Q: The target is large ribosomal subunit protein bL27 from the Patescibacteria group.

Target sequence: MAHRKAGGSTKLGRDSVSKRLGVKATAGEKVKSGDILVRQRGAKIHPGLNTRKGGDDTIYAVKEGKVEFITRKVMKFNGQLKATKFANVK

Starting nanobody: QVQLVESGGGLVQAGGSLRLSCAASGFTLSSYETAWFRRAPGKEREFVAAISAGGDSTFYTDSVKGRFTISRDHAKNTVSLQMNSLRPEDTAVYYCATFGKRDYSTYWGQGTRVTVSA

Co-folded model of the target and the binder:
Amino acid sequence: MAHRKAGGSTKLGRDSVSKRLGVKATAGEKVKSGDILVRQRGAKIHPGLNTRKGGDDTIYAVKEGKVEFITRKVMKFNGQLKATKFANVK
Amino acid sequence: QVQLVESGGGLVQAGGSLRLSCAASGFTLSSYETAWFRRAPGKEREFVAAISAGGDSTFYTDSVKGRFTISRDHAKNTVSLQMNSLRPEDTAVYYCATFGKRDYSTYWGQGTRVTVSA
């Protein structure tokens, strides 16, 4: 909740985790098994066909093929539908 | 500083068995989902098996189900692949890889060669 942060002299060479996050393979892109498709904080994109989720919600391919992202409405515990994005390899 | 090393490859007759090991140094392997992949000469890399960080979930490609078993040894900081009923088509270089550490790095070993003779 502190609004004032020192943004000054951070040492060179320190990596930011946020620089590594994001979709790493675009829709239609050909990938190999083991390729990273998504690095994310939390499960915003879910694993679908021929993909697995690692312990930090990274999604990787388990087959070669083309990347596809689809959105489906999924029933939540409270009975509401929520649009949920999935990463597939076909 | 951080390293994965595969071992246990070699030449074996069809129908035989081998046990591959993936050992981590510089980090705790059970903090990661760990998977085995293989590459046969002239072919694309193929997923073989995965084990969850805690070891309670495993997954296998169809061609190895019932023949291969992936497991963890926390005391040795290793993941192993027990390969039974080997076939010539299992001939490949086998690699282990990790997924799911906060630094979002994926580590790959150098590979261990398995040759299955007819």

A: The structures and binding effects discussed here are plausible, but all are computed rather than measured.

Q: What does G100A, in the nanobody's CDR3, do?

A: It ranks worse than the starting design, which remains the current lead. Binder G100 lies lightly against target G55 and D56, and with alanine there the nanobody cannot be placed reliably. The loop may need glycine's flexibility, or its lack of a side chain, to approach this stretch of the target.

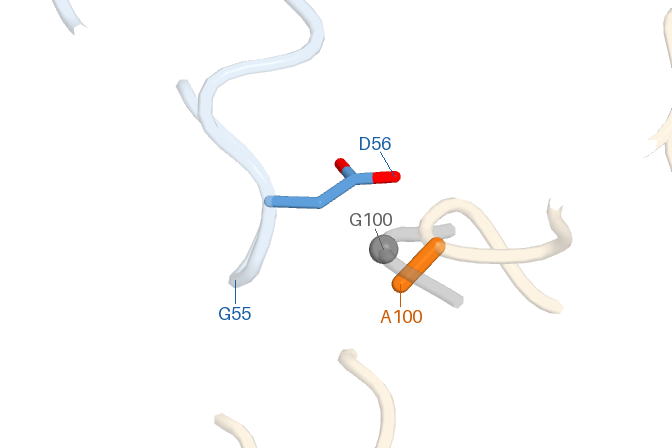
G100A is overlaid on the earlier complex near target G55 and D56, with the old side chain gray, the new one orange and target residues blue. In every panel, a dashed line is a polar contact in that particular model; the text follows the consensus of the predictions, so the two can differ.

Q: What about E33T in CDR1, F59K in CDR2, and F99Y and R102H in CDR3?

A: Predicted binding is weaker, and the binding arrangement becomes uncertain. In the current lead, binder E33 forms a salt bridge with target R52 and a hydrogen bond to Y60. Binder F59 rests against that same arginine, and F99 against target G34, I36 and Y60. Removing an acid and adding a lysine beside R52 is plausibly unfavorable, though no substitution is isolated.

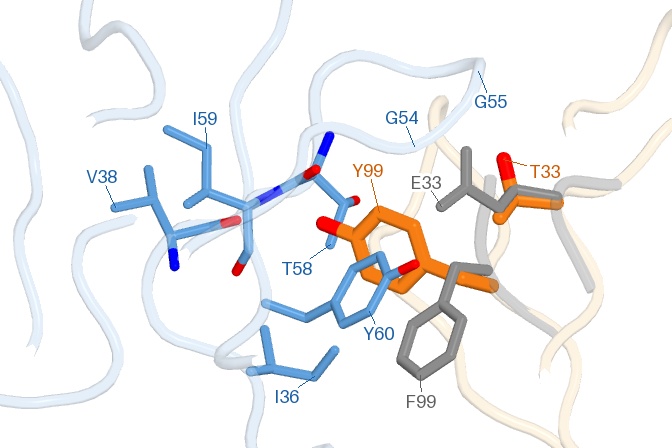
F99Y and E33T are overlaid on the earlier complex, with target I36, G55 and Y60.

Q: How does K101R in CDR3 fare?

A: It ranks about the same and is not kept. Binder K101 hydrogen-bonds to target D56 through its backbone, while arginine only grazes D56. Both side chains are positive, but neither forms a salt bridge with it.

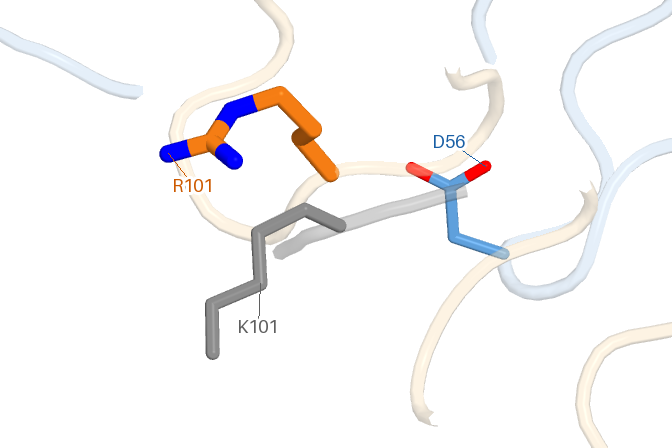
K101R is shown beside target D56.

Q: And A35K in CDR1, with F99M and Y104E in CDR3?

A: That design ranks far lower, with no dependable model of the complex. Binder Y104 had packed against target V17, R20, L21, R39 and D56, a surface that glutamate would probably cover poorly. The ring at binder position 99 also goes, and a long, charged lysine replaces a small residue beside target Y60. Any of these could contribute.

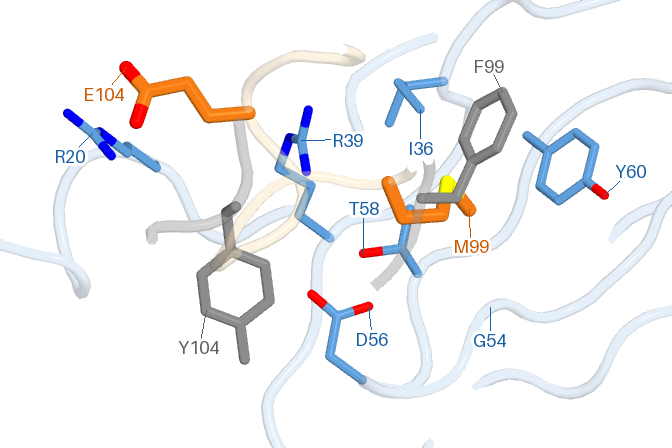
Y104E and F99M are superimposed on the earlier complex, with target R20, I36, R39 and Y60.

Q: What happens with E33D, A50I in CDR2, and S105W and T106D in CDR3?

A: Predicted affinity is much lower, and the new contacts cannot be trusted. In the current lead, binder E33 and A50 both meet target R52, while binder T106 hydrogen-bonds to target R39 and S105 brushes it. Bulkier side chains at 50 and 105 might crowd these arginines, but their effects cannot be separated from the rest.

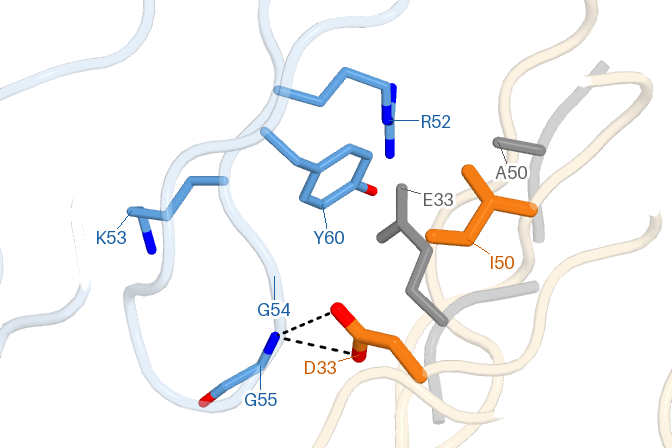
E33D and A50I are shown with target R52, G54 and Y60.

Q: What does F59E do alone?

A: It ranks better and becomes the current lead. Phenylalanine simply lay against target R52; glutamate keeps that packing and adds a salt bridge. Binder E33 also gains contact with target G54. The likely benefit is charge complementarity, since the arginine now pairs with both E33 and E59 of the binder.

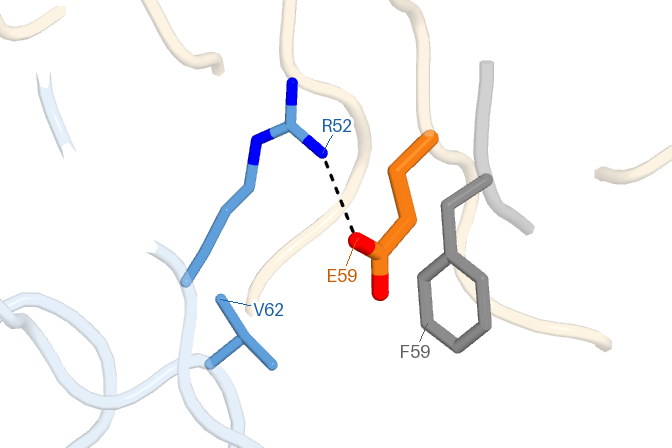
F59E is shown with target R52 and V62.

Q: With E59 in place, how do E33Q, F99L, G100H and S105Y do?

A: They come out far behind in the prediction, leaving no clear placement on the target. Glutamine lacks the charge for the salt bridge to target R52, leucine removes the ring beside target I36 and Y60, and histidine and tyrosine add bulk where residues were small. The damage may be shared.

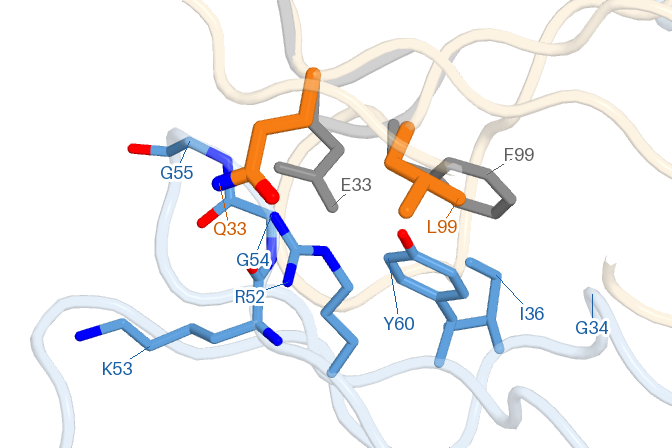
E33Q and F99L are overlaid on the earlier complex, with target I36, R52 and Y60.

Q: What about T34V in CDR1, with D103P and Y104F in CDR3?

A: Predicted binding is stronger, and all three are carried forward. The contacts do not explain the gain. None of the new residues touches the target steadily, binder 103 loses its backbone hydrogen bond to target R20, and binder E33 loses its packing with target G54. Binder Y104, well engaged at the start, was only skimming target R39 in the F59E design. Proline might usefully stiffen the loop, but that is conjecture.

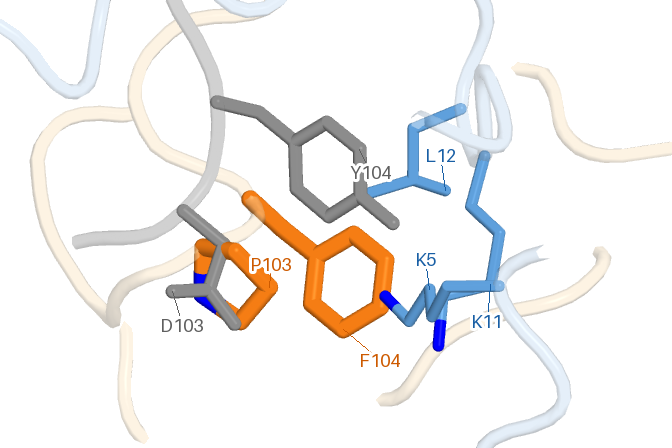
Y104F and D103P are shown with the old binder laid onto the new complex, alongside target K5, K11 and L12.

Q: Suppose the binder takes G54S in CDR2, plus K101G and P103D?

A: The ranking hardly moves, so the current lead stays. Binder position 54 has no lasting target contact either way, and glycine at 101 sits as lightly against target G55 and D56 as lysine did. The restored aspartate just reaches target R20. Losing proline at no net cost suggests it is not essential.

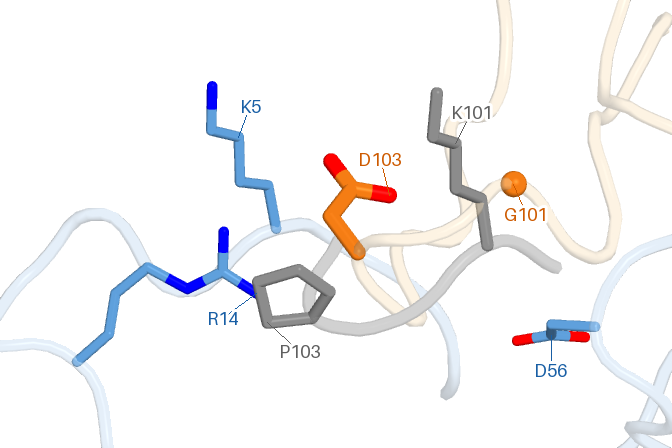
K101G and P103D are shown with target K5, R14 and D56.

Q: How about a run of CDR3 substitutions, G100E, K101H, R102Y and P103N?

A: This design ranks far worse, and its docking is unresolved. Binder G100 had been next to target G54, G55 and D56, where glutamate could bring both crowding and charge repulsion. Binder R102, which lay against target R41 despite their like charges, is replaced too, so the cause is uncertain.

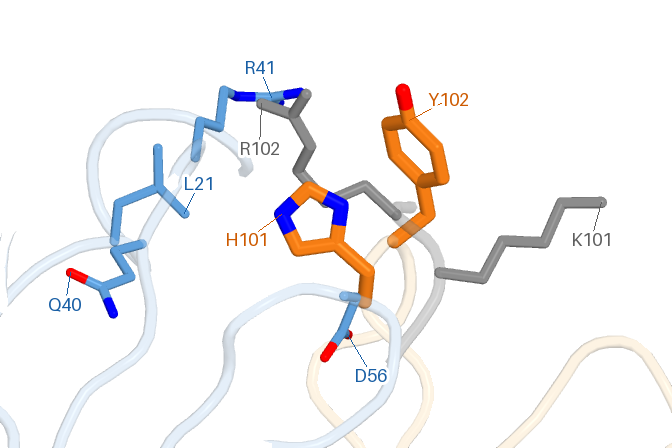
R102Y and K101H are shown with target L21, Q40, R41 and D56.

Q: And K101G by itself?

A: Predicted affinity is essentially unchanged, and the substitution is not adopted here. The faint contact with target G55 and D56 persists. Binder E33 gains packing with target G54, binder F37 loses it with target Y60, and binder R102 no longer sits close to target R41. The lysine side chain appears dispensable.

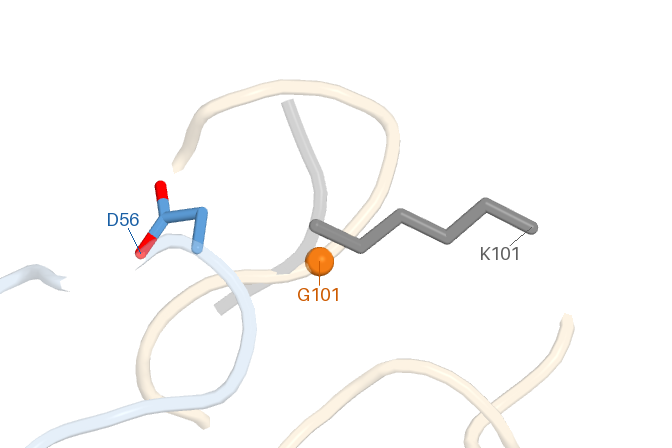
K101G is shown next to target D56.

Q: What comes of F99I, G100Q, R102W and F104Y?

A: Predicted binding is far weaker, with no convincing bound arrangement. Binder F99 had packed against target I36 and Y60 and shared a backbone hydrogen bond with target G55. A branched isoleucine followed by a residue larger than glycine could disrupt that close approach, although the other substitutions may matter too.

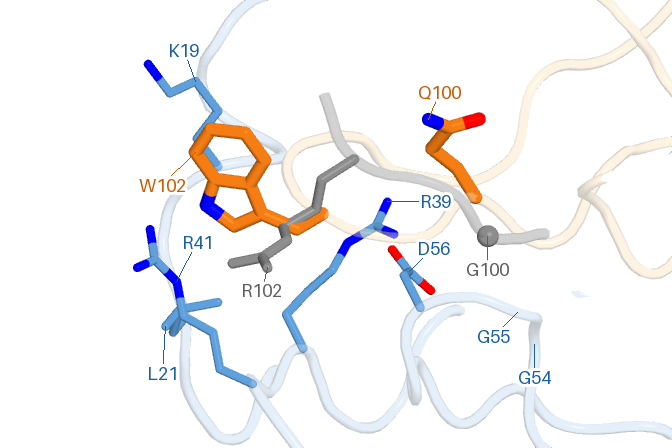
R102W and G100Q are superimposed on the earlier complex, with target R39, R41, G55 and D56.

Q: What does A35M do in CDR1?

A: It ranks lower. Alanine made only slight contact with target Y60, whereas methionine packs against it and the nanobody shifts. Binder F99 gains contact with target T58 but loses its backbone hydrogen bond to G55, and binder F37 comes away from target Y60. The larger side chain seems to win its own contact at its neighbors' expense.

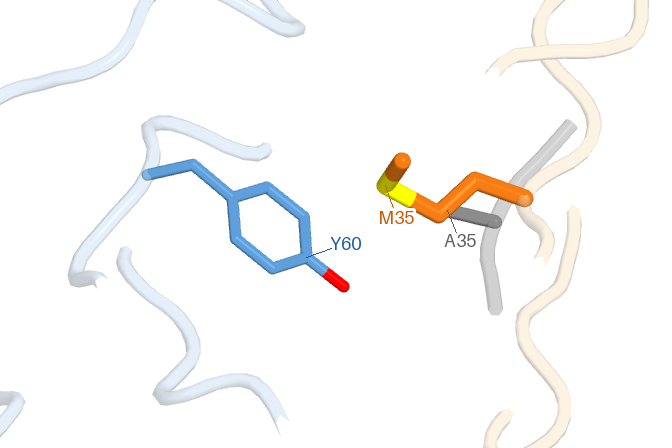
A35M is shown beside target Y60.

Q: How do E33D, R102H and the CDR3 substitution Y107E fare together?

A: They rank much worse, although the contacts offer little explanation. Binder D33 retains the salt bridge to target R52 and the hydrogen bond to Y60. Histidine at 102 trades target R41 for packing and a hydrogen bond with V17, and binder 107 has no steady contact either way. Binder E59 does lose its packing against target R52, so the shorter acid might disturb that cluster.

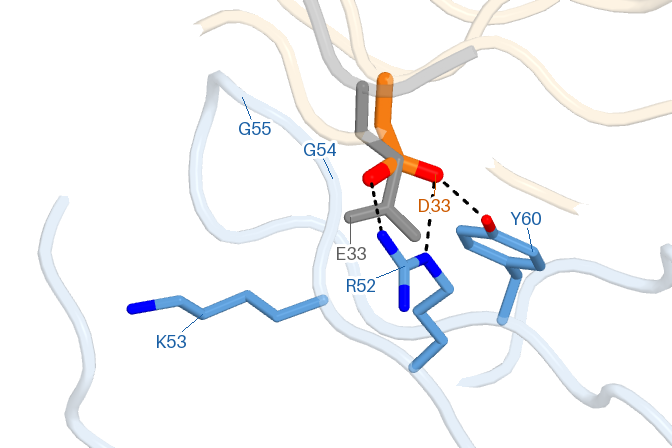
E33D is shown with target R52, G54 and Y60.

Q: What about E33S, S57D in CDR2, R102Y and Y107W?

A: The design falls far behind in the prediction, and no reliable complex emerges. Serine cannot replace binder E33's salt bridge to target R52. Binder S57 had hydrogen-bonded to that arginine as well, and putting an acid there does not rescue this combination.

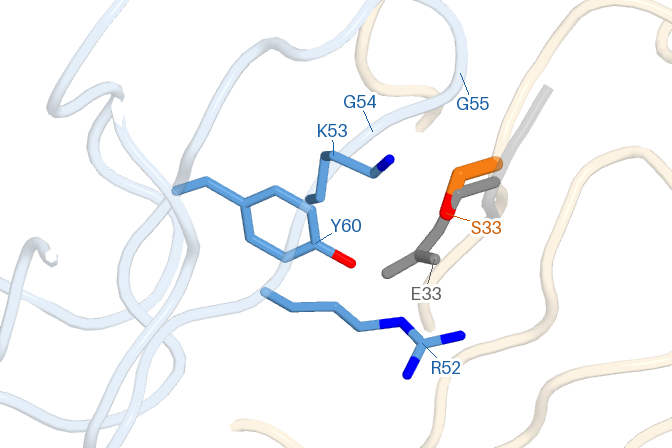
E33S is shown with target R52, G55 and Y60.

Q: And V34N, E59F, K101R and P103D?

A: Predicted affinity is far lower. Phenylalanine at 59 still lies against target R52 but gives up the salt bridge, and binder F99 loses its backbone bond to target G55. Binder D103 regains a backbone hydrogen bond to target R20, evidently without compensating. The earlier result for F59E alone suggests that reversing it accounts for part of the drop.

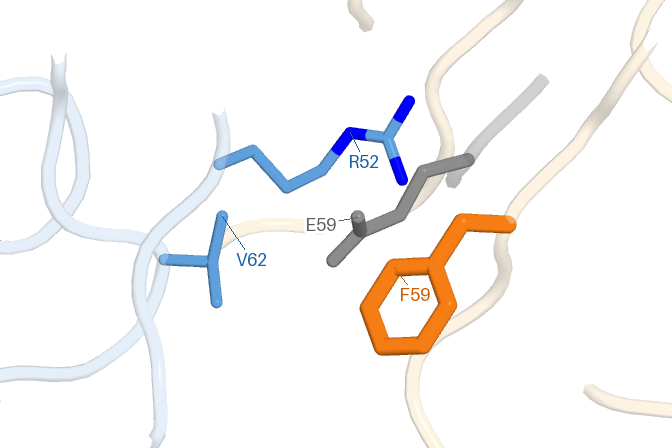
E59F is shown with target R52 and V62.

Q: What does A53P do in CDR2?

A: It ranks level with the current lead, which stays. Alanine has no consistent target contact, and proline only brushes target G55. The loop seems to tolerate the more rigid residue without profiting from it.

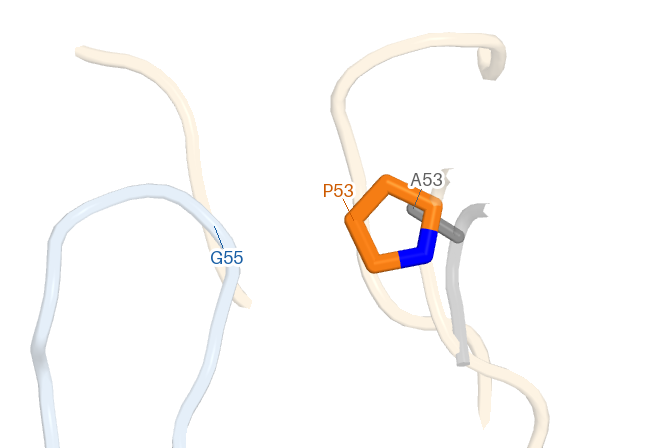
A53P is shown near target G55.

Q: What if A53P comes with T58D in CDR2, F99Y and K101G?

A: This design ranks higher and becomes the current lead. Binder Y99 keeps the packing with target Y60 and the backbone bond to G55. It now rests against target G34 instead of I36 and hydrogen-bonds to the G34 backbone, as tyrosine's hydroxyl allows. Binder F104 gains contact with target V17, and binder R102 is no longer near the like charge of target R41. Binder D58 remains at the edge of target R52.

Tyrosine is an appealing explanation, since A53P and K101G were each neutral alone. But it is never isolated, and it also appeared in a losing design alongside E33T and F59K, so the gain belongs to the combination.

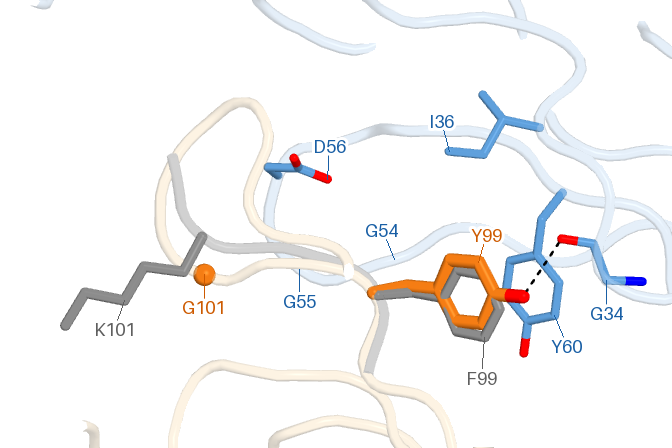
F99Y and K101G are shown with target G34, I36, G55, D56 and Y60.

Q: Which design is best overall?

A: The one just described, which carries T34V, A53P, T58D, F59E, F99Y, K101G, D103P and Y104F. It ranks far better than the start, and its interface is predicted with moderate confidence.

Final sequence: QVQLVESGGGLVQAGGSLRLSCAASGFTLSSYEVAWFRRAPGKEREFVAAISPGGDSDEYTDSVKGRFTISRDHAKNTVSLQMNSLRPEDTAVYYCATYGGRPFSTYWGQGTRVTVSA

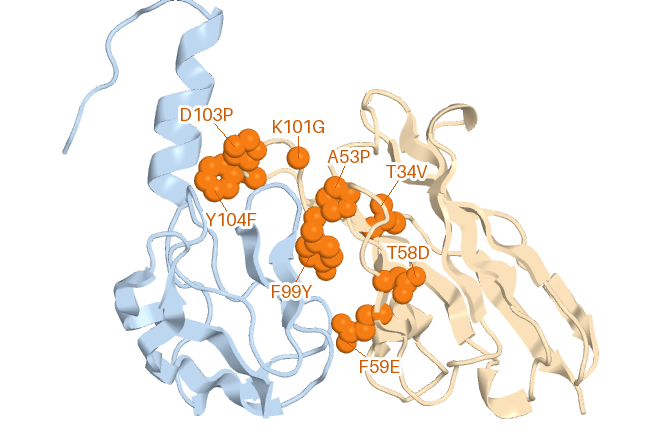
The whole final complex is shown with the target pale blue, the binder pale orange and the side chains that differ from the start as orange spheres.

Q: What does this target want from a binder?

A: The predictions favor glutamates at binder positions 33 and 59 to pair with target R52, with the cleanest evidence at 59. Around target Y60, they favor a small alanine at 35 and aromatic rings at 37 and 99. Glycine is preferred at 100, where the final design's backbone hydrogen-bonds to target G55 and D56.

Further along CDR3, F104 covers target V17, L21 and R39, and binder T106 hydrogen-bonds to that arginine. The framework contributes too, though these residues are never varied: binder R45 pairs with target D35, while binder F37, F47 and W108 lie over target S33, G34 and V62.

Binder positions 53 and 101 appear tolerant. The predictions argue against enlarging 35 or 100 and against giving up the acid at 59. Every design that replaces E33 or puts a nonaromatic residue at 99 also ranks lower, though always with other substitutions present.